# Fitting a nanobody to TVG1053887 from Thermoplasma

The surface this nanobody covers lies in the C-terminal portion of the TVG1053887 sequence shown here, which may be a single domain of the Thermoplasma protein. It combines helix, strand and loop, and mixes charged side chains with hydrophobic ones. All structures and binding outcomes here are computational estimates, and none has been measured.

Target: MTGTLPDNKQLIDIIIGALQKGEQSISSLGKILEENGHKMHRIMLSGYLKALVDVGILKERRIKPVALYSIAKKNDQDIYEIVGSVARGVKNSVDGDVALLLLYNVLKRPIFISEIDRCNVRRPTNFQYVSSDKRMDLIKKLAEAGIRISEADMLVRPNSQSDEFVLNVLVNFVESIIDLKKYTIPFNEKKQKTLD

Starting nanobody: QVQLAESGGGLVQAGGSLRLSCAASGRTENLYVMGWFRQAPGKERDFVAGIYPSGGISYYADSVKGRFTITRDNYKNTLYLQMDSLKPEDTAVYYCKGDEYYGSGFNFEEVWGQGTLVTVSS

The predicted pose of the binder on its target:
Amino acid sequence: MTGTLPDNKQLIDIIIGALQKGEQSISSLGKILEENGHKMHRIMLSGYLKALVDVGILKERRIKPVALYSIAKKNDQDIYEIVGSVARGVKNSVDGDVALLLLYNVLKRPIFISEIDRCNVRRPTNFQYVSSDKRMDLIKKLAEAGIRISEADMLVRPNSQSDEFVLNVLVNFVESIIDLKKYTIPFNEKKQKTLD
Amino acid sequence: QVQLAESGGGLVQAGGSLRLSCAASGRTENLYVMGWFRQAPGKERDFVAGIYPSGGISYYADSVKGRFTITRDNYKNTLYLQMDSLKPEDTAVYYCKGDEYYGSGFNFEEVWGQGTLVTVSS
């Protein structure tokens, strides 16, 4: 609408204010904006939020079927974002299976499907169901850490993988956390037998 | 907000079958995992079966595996529980549950139906 040009600073302030209370869906942000006098078409709001993500002001996290938006902060990545990024980069594998493998080995416990979904990856295809007699205790402990899990959520563990594959995935995870460039010096041993 | 309504309960002889339905209405786009729970007289509520919104992944309590089938029709916004080979110990009030997510992925509201009674006679 053209009666008064949109105040871009006011729009950003409303969005940032809403996100101080936690992650929000596009529908929730739309309602908040409308309540503050800024009726926006959903396509326009989606494009605006994507632009804010692209320039690093916001971040997007997908938990099917919704996308959630939050304020981007330095050192604000959680383990699910890191695992997801690594898993999506592994060739010739379903990224959900890689994410499950990473989470299982790093956290040393079975993993709920919703935790894999938090990594913004496809659903795993190669896993085993874990018995529910310990399931409620795990849900309670995760809630104490601020991670709510539905009682209907499925608890899983990965099927076996080769030691080499597991090691490669874990190395990729470490490389995503620590910049190893200055320590990685090329050394040509192609014709030697090594233990590594 | 989401509302859930169960139907299909009733009296059936052991070995028989019933199909429960759970119609979801309201803002159903934020529903994530849905499930069936049951509460037998004098017992705590127990998980029966669960299913994810993208389809394909469902799981069951050991006591009903192989006998019950959960399905989800996203076009009709309806959750089903096909119960076959029913036993007297399946007698319970069956509840439909949906988790409506809002804000962060840690925030959801539990939405429960009112329940439907299933009685399995010997």
């Amino acid at each position: 609408m053209t009666g008064t040009l949109p105040d871009n600073k006011q729009l950003i302030d409303i969005i940032i204010g809403a996100l101080q209370k936690g992650e929000q869906s596009i529908s929730s942000l739309g309602k908040i904006l409308e309540e503050n006098g800024h009726k926006m078409h959903r396509i326009m709001l989606s494009g605006y939020l994507k632009a804010l993500v692209d320039v690093g002001i916001l971040k997007e996290r997908r938990i099917k079927p919704v996308a959630l938006y939050s304020i981007a902060k330095k050192n604000d990545q959680d383990i699910y974002e890191i695992v997801g990024s690594v898993a999506r980069g592994v060739k010739n594998s379903v990224d959900g299976d890689v994410a499950l493998l990473l989470l299982y080995n790093v956290l040393k416990r079975p993993i709920f499907i919703s935790e894999i979904d938090r990594c913004n990856v496809r659903r795993p295809t190669n896993f085993q169901y874990v018995s529910s007699d310990k399931r409620m205790d795990l849900i309670k402990k995760l809630a104490e850490a601020g991670i709510r899990i539905s009682e209907a959520d499925m608890l899983v563990r990965p099927n076996s993988q080769s030691d080499e594959f597991v090691l490669n995935v874990l190395v990729n995870f470490v490389e995503s956390i620590i910049d190893l460039k200055k320590y990685t010096i090329p050394f040509n041993e192609k014709k030697q037998k090594t233990l590594d | 907000q989401v509302q859930l309504a169960e139907s299909g309960g009733g009296l059936v002889q052991a070995g028989g079958s019933l199909r429960l339905s759970c119609a979801a209405s309201g803002r159903t786009e934020n529903l994530y995992v849905m499930g069936w729970f049951r509460q037998a007289p004098g017992k705590e509520r127990d998980f029966v079966a669960g299913i994810y919104p993208s389809g394909g992944i469902s799981y069951y309590a050991d006591s009903v595996k192989g006998r019950f089938t959960i399905t989800r029709d996203n076009y009709k916004n309806t959750l089903y529980l096909q119960m076959d080979s029913l036993k007297p110990e399946d007698t319970a009030v069956y509840y439909c549950k949906g988790d409506e997510y809002y804000g962060s992925g840690f925030n959801f509201e539990e939405v429960w139906g009112q329940g439907t009674l299933v009685t399995v006679s010997s």

Residues are numbered sequentially along each chain, not by an antibody scheme. Each trial makes one substitution in the template, the best design so far.

## Trial 1: Y32->F

Compare the Y32->F variant, altered in CDR1, with the template: which binds more tightly?

Prediction: The template does, so it stays. The binder's Y32 rests against target S114 and D117 and hydrogen-bonds to D117. Phenylalanine keeps the ring but lacks the hydroxyl, and the variant has no reliable modelled pose. The hydroxyl probably helps seat the ring on this polar helix.

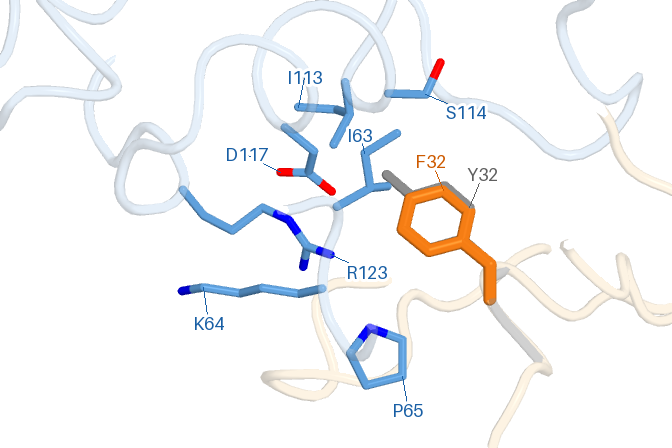
Y32->F laid onto the template's pose near target S114, D117 and R123, with the old side chain gray, the new one orange and target residues blue. These views use one predicted model apiece and draw its polar contacts as dashes; the text counts only contacts that most of the models share.

## Trial 2: I57->W

Does I57->W, in CDR2, loosen the binder's hold on the target?

Prediction: No, the hold becomes firmer. Isoleucine lies against target R123 and M154. Tryptophan keeps those contacts and also reaches I113, P124 and F127. Its broad ring appears to cover a largely hydrophobic patch that isoleucine only partly spans. W57 joins the template.

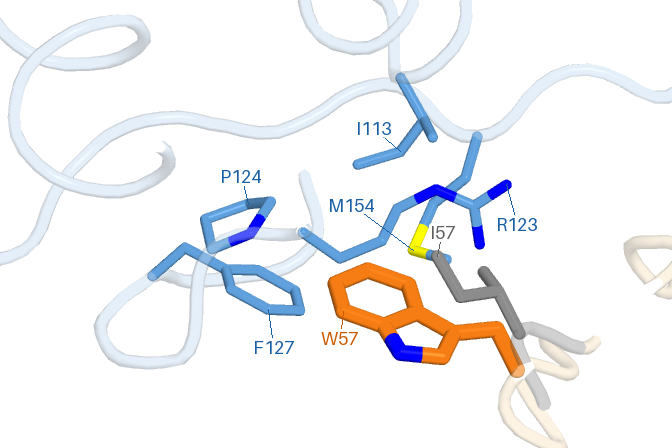
I57->W with target I113, R123, P124, F127 and M154.

## Trial 3: E110->W

Would the binder bind better or worse after E110->W in CDR3?

Prediction: Much worse, and E110 is retained. The glutamate sits near target E151, so removing a like charge might seem helpful. Yet with tryptophan, no dependable pose emerges. The contacts do not explain this, though the bulky ring may disturb CDR3.

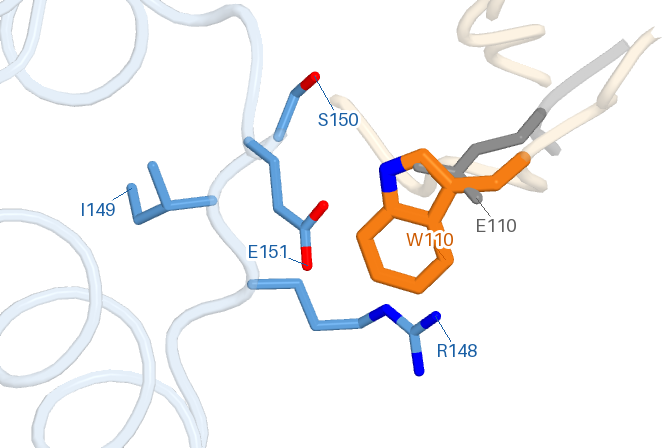
E110->W with target R148, I149, S150 and E151.

## Trial 4: G50->D

Does G50->D, in CDR2, impair binding?

Prediction: Yes, severely, so glycine stays. G50 only grazes target A152, and the aspartate variant cannot be placed with confidence. There is probably little room for a side chain here, and a negative charge near target E151 and D153 may add to the cost.

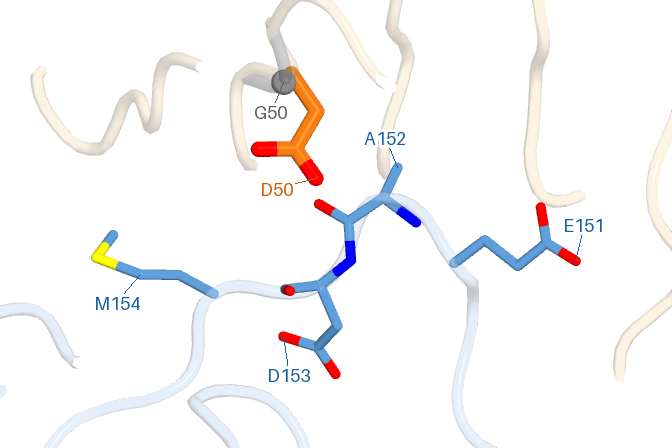
G50->D laid onto the template's pose beside target E151, A152, D153 and M154.

## Trial 5: S104->D

Is S104->D, in CDR3, an upgrade over the template?

Prediction: No, it is a sideways move and is not carried forward. Serine brushes target R61 and L68, while aspartate makes no lasting contact. Elsewhere, binder Y32 gains a hydrogen bond to target R123, with no evident net benefit. Position 104 seems peripheral.

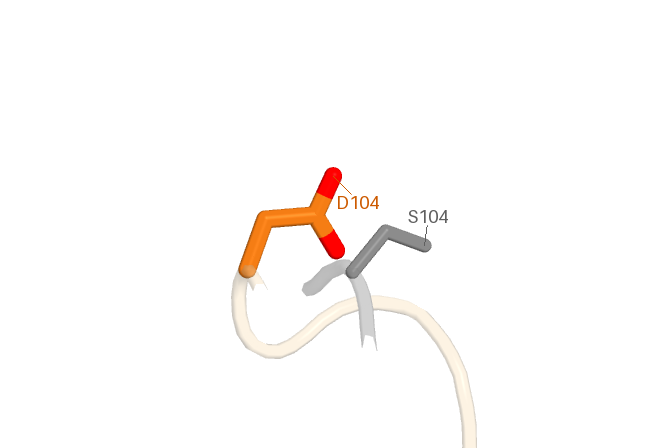
S104->D, with the template laid onto the variant's pose and no target residue near enough to draw.

## Trial 6: Y59->H

Which binds more tightly, the template or the variant with Y59->H in CDR2?

Prediction: The variant, by a wide margin. In this template, tyrosine leans on target Y129 and M154, without the backbone hydrogen bonds it makes in the starting design. Histidine keeps M154, trades Y129 for R135 and hydrogen-bonds to the backbone of A152. The smaller ring plausibly puts a polar atom at a better distance from that loop. H59 joins the template.

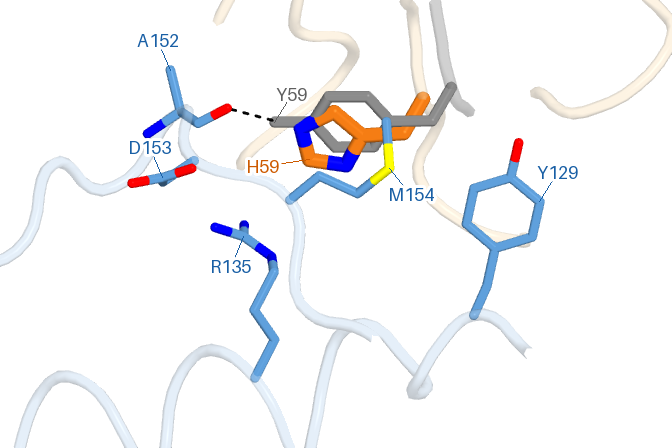
Y59->H with target Y129, R135, A152, D153 and M154.

## Trial 7: M34->F

Does M34->F, in CDR1, reduce the binder's hold?

Prediction: No, the hold is about the same, and M34 is kept. Either side chain makes only glancing contact with target A152, although the pose shifts. This position usually points into a nanobody's core, which may be why a hydrophobic exchange matters little.

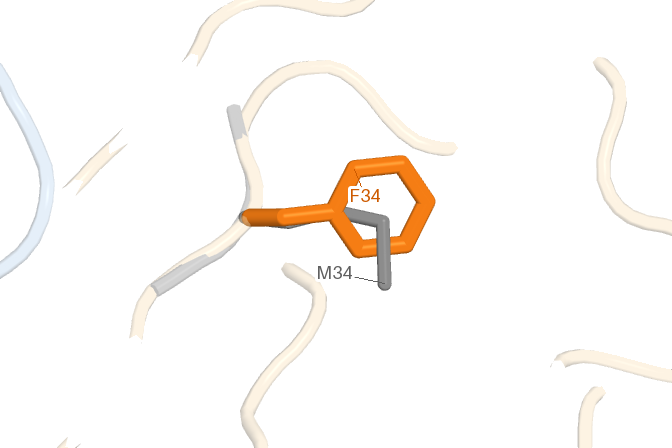
M34->F, with the template laid onto the variant's pose and no target residue within drawing range.

## Trial 8: G50->F

Is binding better or worse after G50->F in CDR2?

Prediction: Far worse, so the template stands. Glycine's light touch on target A152 gives way to a complex with no trustworthy pose. An acidic side chain and an uncharged aromatic one both fare badly here, which suggests that lack of space is the shared problem.

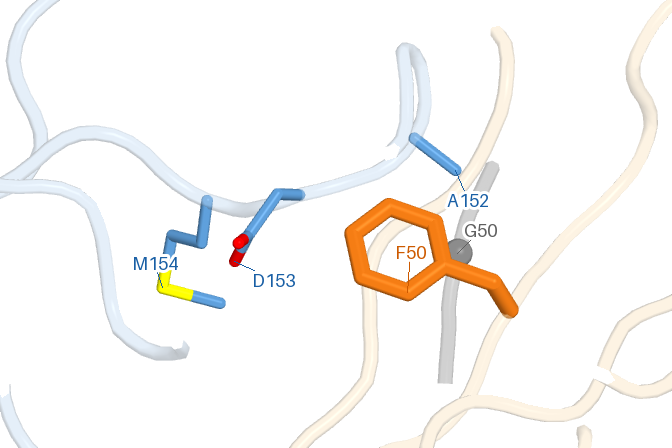
G50->F with target A152, D153 and M154.

## Trial 9: Y52->N

Does Y52->N, in CDR2, impair binding?

Prediction: Yes, greatly, and tyrosine remains. Y52 nestles among target I113, R123, D153 and M154, hydrogen-bonding to D153 and to the backbone of M154. The asparagine variant has no convincing pose. Asparagine can form hydrogen bonds, but it probably lacks the reach and surface to replace the ring.

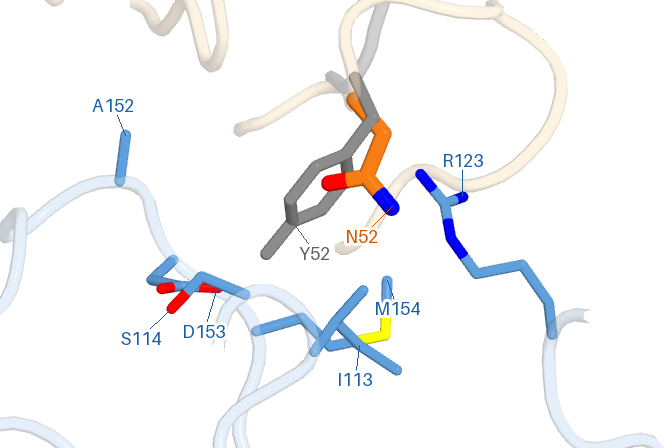
Y52->N laid onto the template's pose near target I113, R123, D153 and M154.

## Trial 10: Y52->V

Is Y52->V, at the same CDR2 position, an upgrade?

Prediction: No, it is a steep downgrade and is dropped. Valine is hydrophobic but short, and its side chain cannot hydrogen-bond to target D153 or M154. Again the placement is uncertain. Together, these two trials suggest that the site needs tyrosine's long ring, probably with its polar tip.

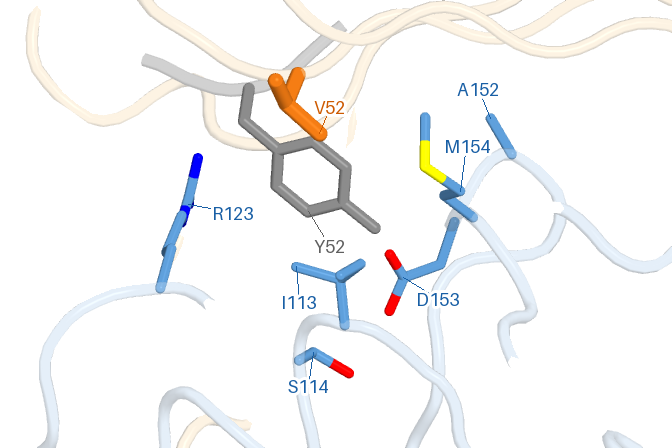
Y52->V with target I113, R123, D153 and M154.

## Trial 11: W57->S

Compare the template with the W57->S variant in CDR2: which binds more tightly?

Prediction: The template, by far, so W57 stays. Tryptophan spreads across target I113, R123, P124, F127 and M154, whereas serine merely skims M154. Binder H59 gains contact with target D153, and binder F47 loses R135. The order of tryptophan, then isoleucine, then serine suggests that this patch rewards hydrophobic coverage.

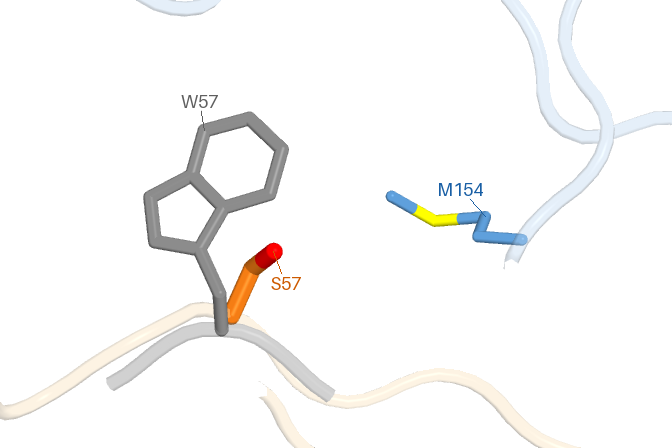
W57->S beside target M154, with the template laid onto the variant's pose.

## Trial 12: D99->E

Does D99->E, in CDR3, weaken the binder's hold?

Prediction: Yes, it weakens it sharply, and D99 is kept. Aspartate hydrogen-bonds to target S150. Glutamate keeps that bond and even adds packing against S150, so the contacts alone do not account for the loss. The extra methylene may strain a closely spaced fit.

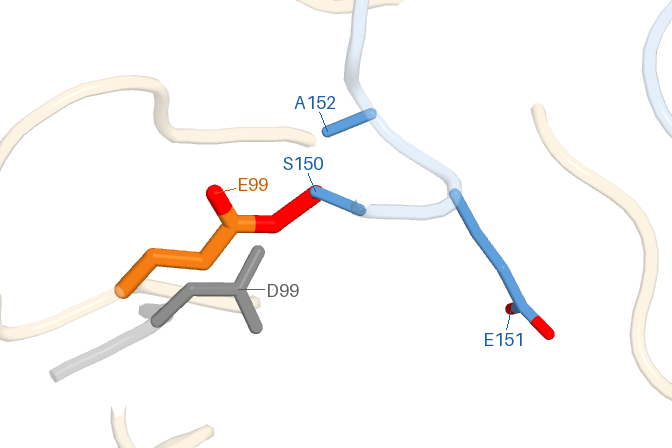
D99->E with target S150, E151 and A152.

## Trial 13: D99->I

Would the binder do better or worse with D99->I in CDR3?

Prediction: Much worse, leaving the template unchanged. Isoleucine's side chain cannot make the hydrogen bond to target S150, and no pose is well supported. Since glutamate also fares badly, both aspartate's polarity and its short length seem to matter.

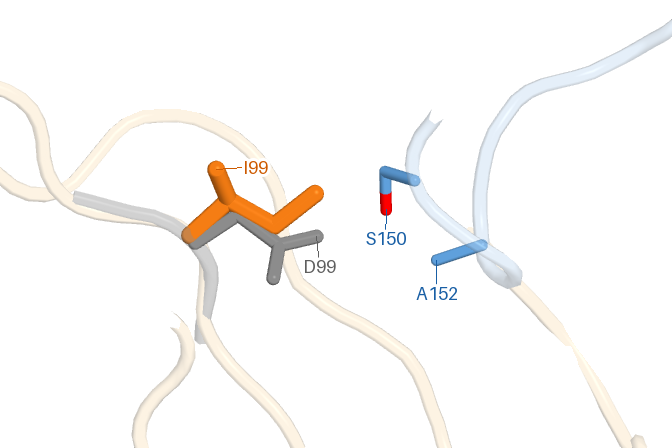
D99->I laid onto the template's pose near target S150 and A152.

## Trial 14: G55->E

Does G55->E, in CDR2, impair binding?

Prediction: No, it improves binding. Glycine has no consistent contact, while glutamate lies along target R123 and forms a salt bridge with it. Binder H59 also gains contact with target Y129, and binder D62 hydrogen-bonds to S131. In exchange, the binder loses Y32's hydrogen bond to D117, Y52's packing on D153 and W57's contact with P124. The charge pairing is the likeliest source of the gain, though the rearrangement may contribute. E55 joins the template.

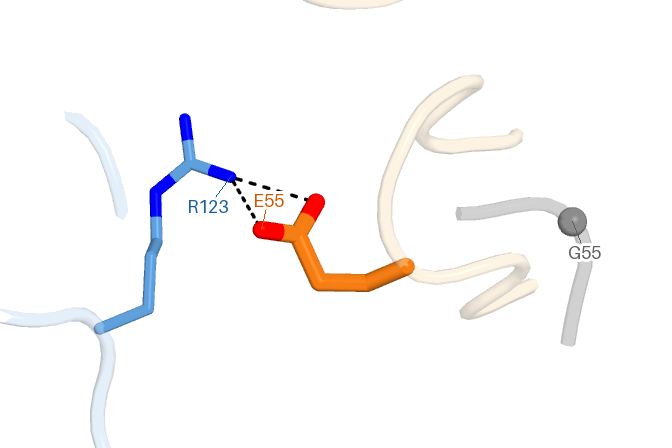
G55->E beside target R123, with the template laid onto the variant's pose.

## Trial 15: H59->I

Is H59->I, in CDR2, an upgrade over the template?

Prediction: No, it is a downgrade, so histidine stays. H59 touches target Y129 and M154 and hydrogen-bonds to the A152 backbone. Isoleucine packs against R135 and M154 but cannot make that bond. Binder Y52 regains packing on D153, while binder F37 loses A152. As in the comparison with tyrosine, the side chain that bonds to A152 comes out ahead, suggesting that packing alone is less effective here.

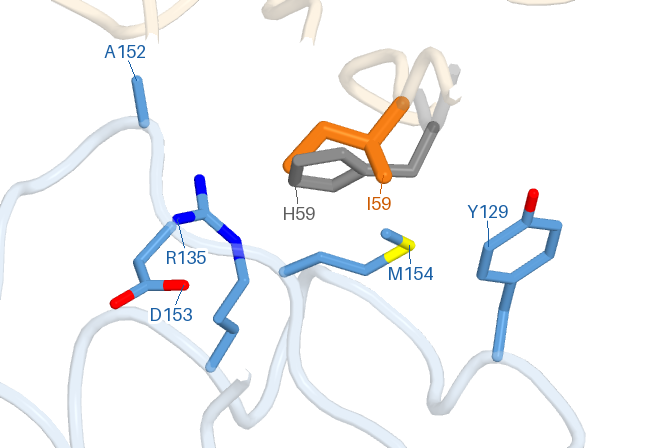
H59->I with target Y129, R135, A152, D153 and M154.

## The resulting design

The best design carries I57->W, Y59->H and G55->E, all in CDR2. It is predicted to bind far better than the starting nanobody, with a confidently modelled interface.

Final nanobody: QVQLAESGGGLVQAGGSLRLSCAASGRTENLYVMGWFRQAPGKERDFVAGIYPSEGWSHYADSVKGRFTITRDNYKNTLYLQMDSLKPEDTAVYYCKGDEYYGSGFNFEEVWGQGTLVTVSS

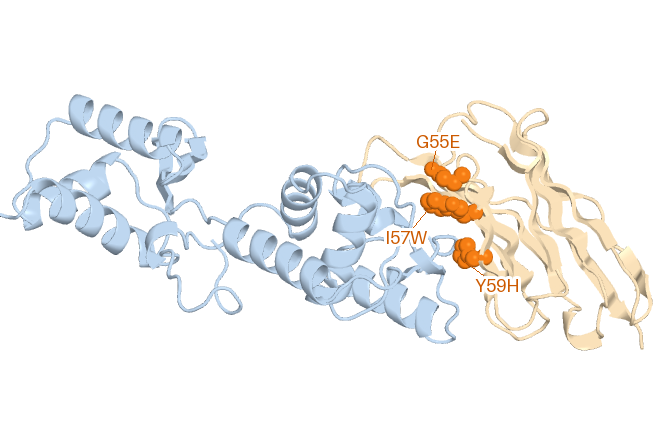
The whole final complex, with the target pale blue, the binder pale orange and the side chains that differ from the start as orange spheres.

## What this target wants from a binder

The predictions favor a close fit around the target loop from R148 to M154. On the binder, that means tyrosine at 52 to bond with D153 and the M154 backbone, histidine at 59 to bond with the A152 backbone, and a short aspartate at 99 facing S150. Beside that loop, they favor tryptophan at 57 over target I113, F127 and M154, and glutamate at 55 paired with R123. Tyrosine is preferred to phenylalanine at 32, although its partner changes from D117 to D153 in the final model.

Binder F37, F47, F106 and F108 add aromatic packing, the last two around target R148 and I149, but no trial tests them. The substitutions tried at 34 and 104 make little predicted difference.

The predictions argue against adding a side chain at G50, shrinking Y52 or W57, lengthening D99, putting isoleucine at 59 or 99, and placing tryptophan at 110.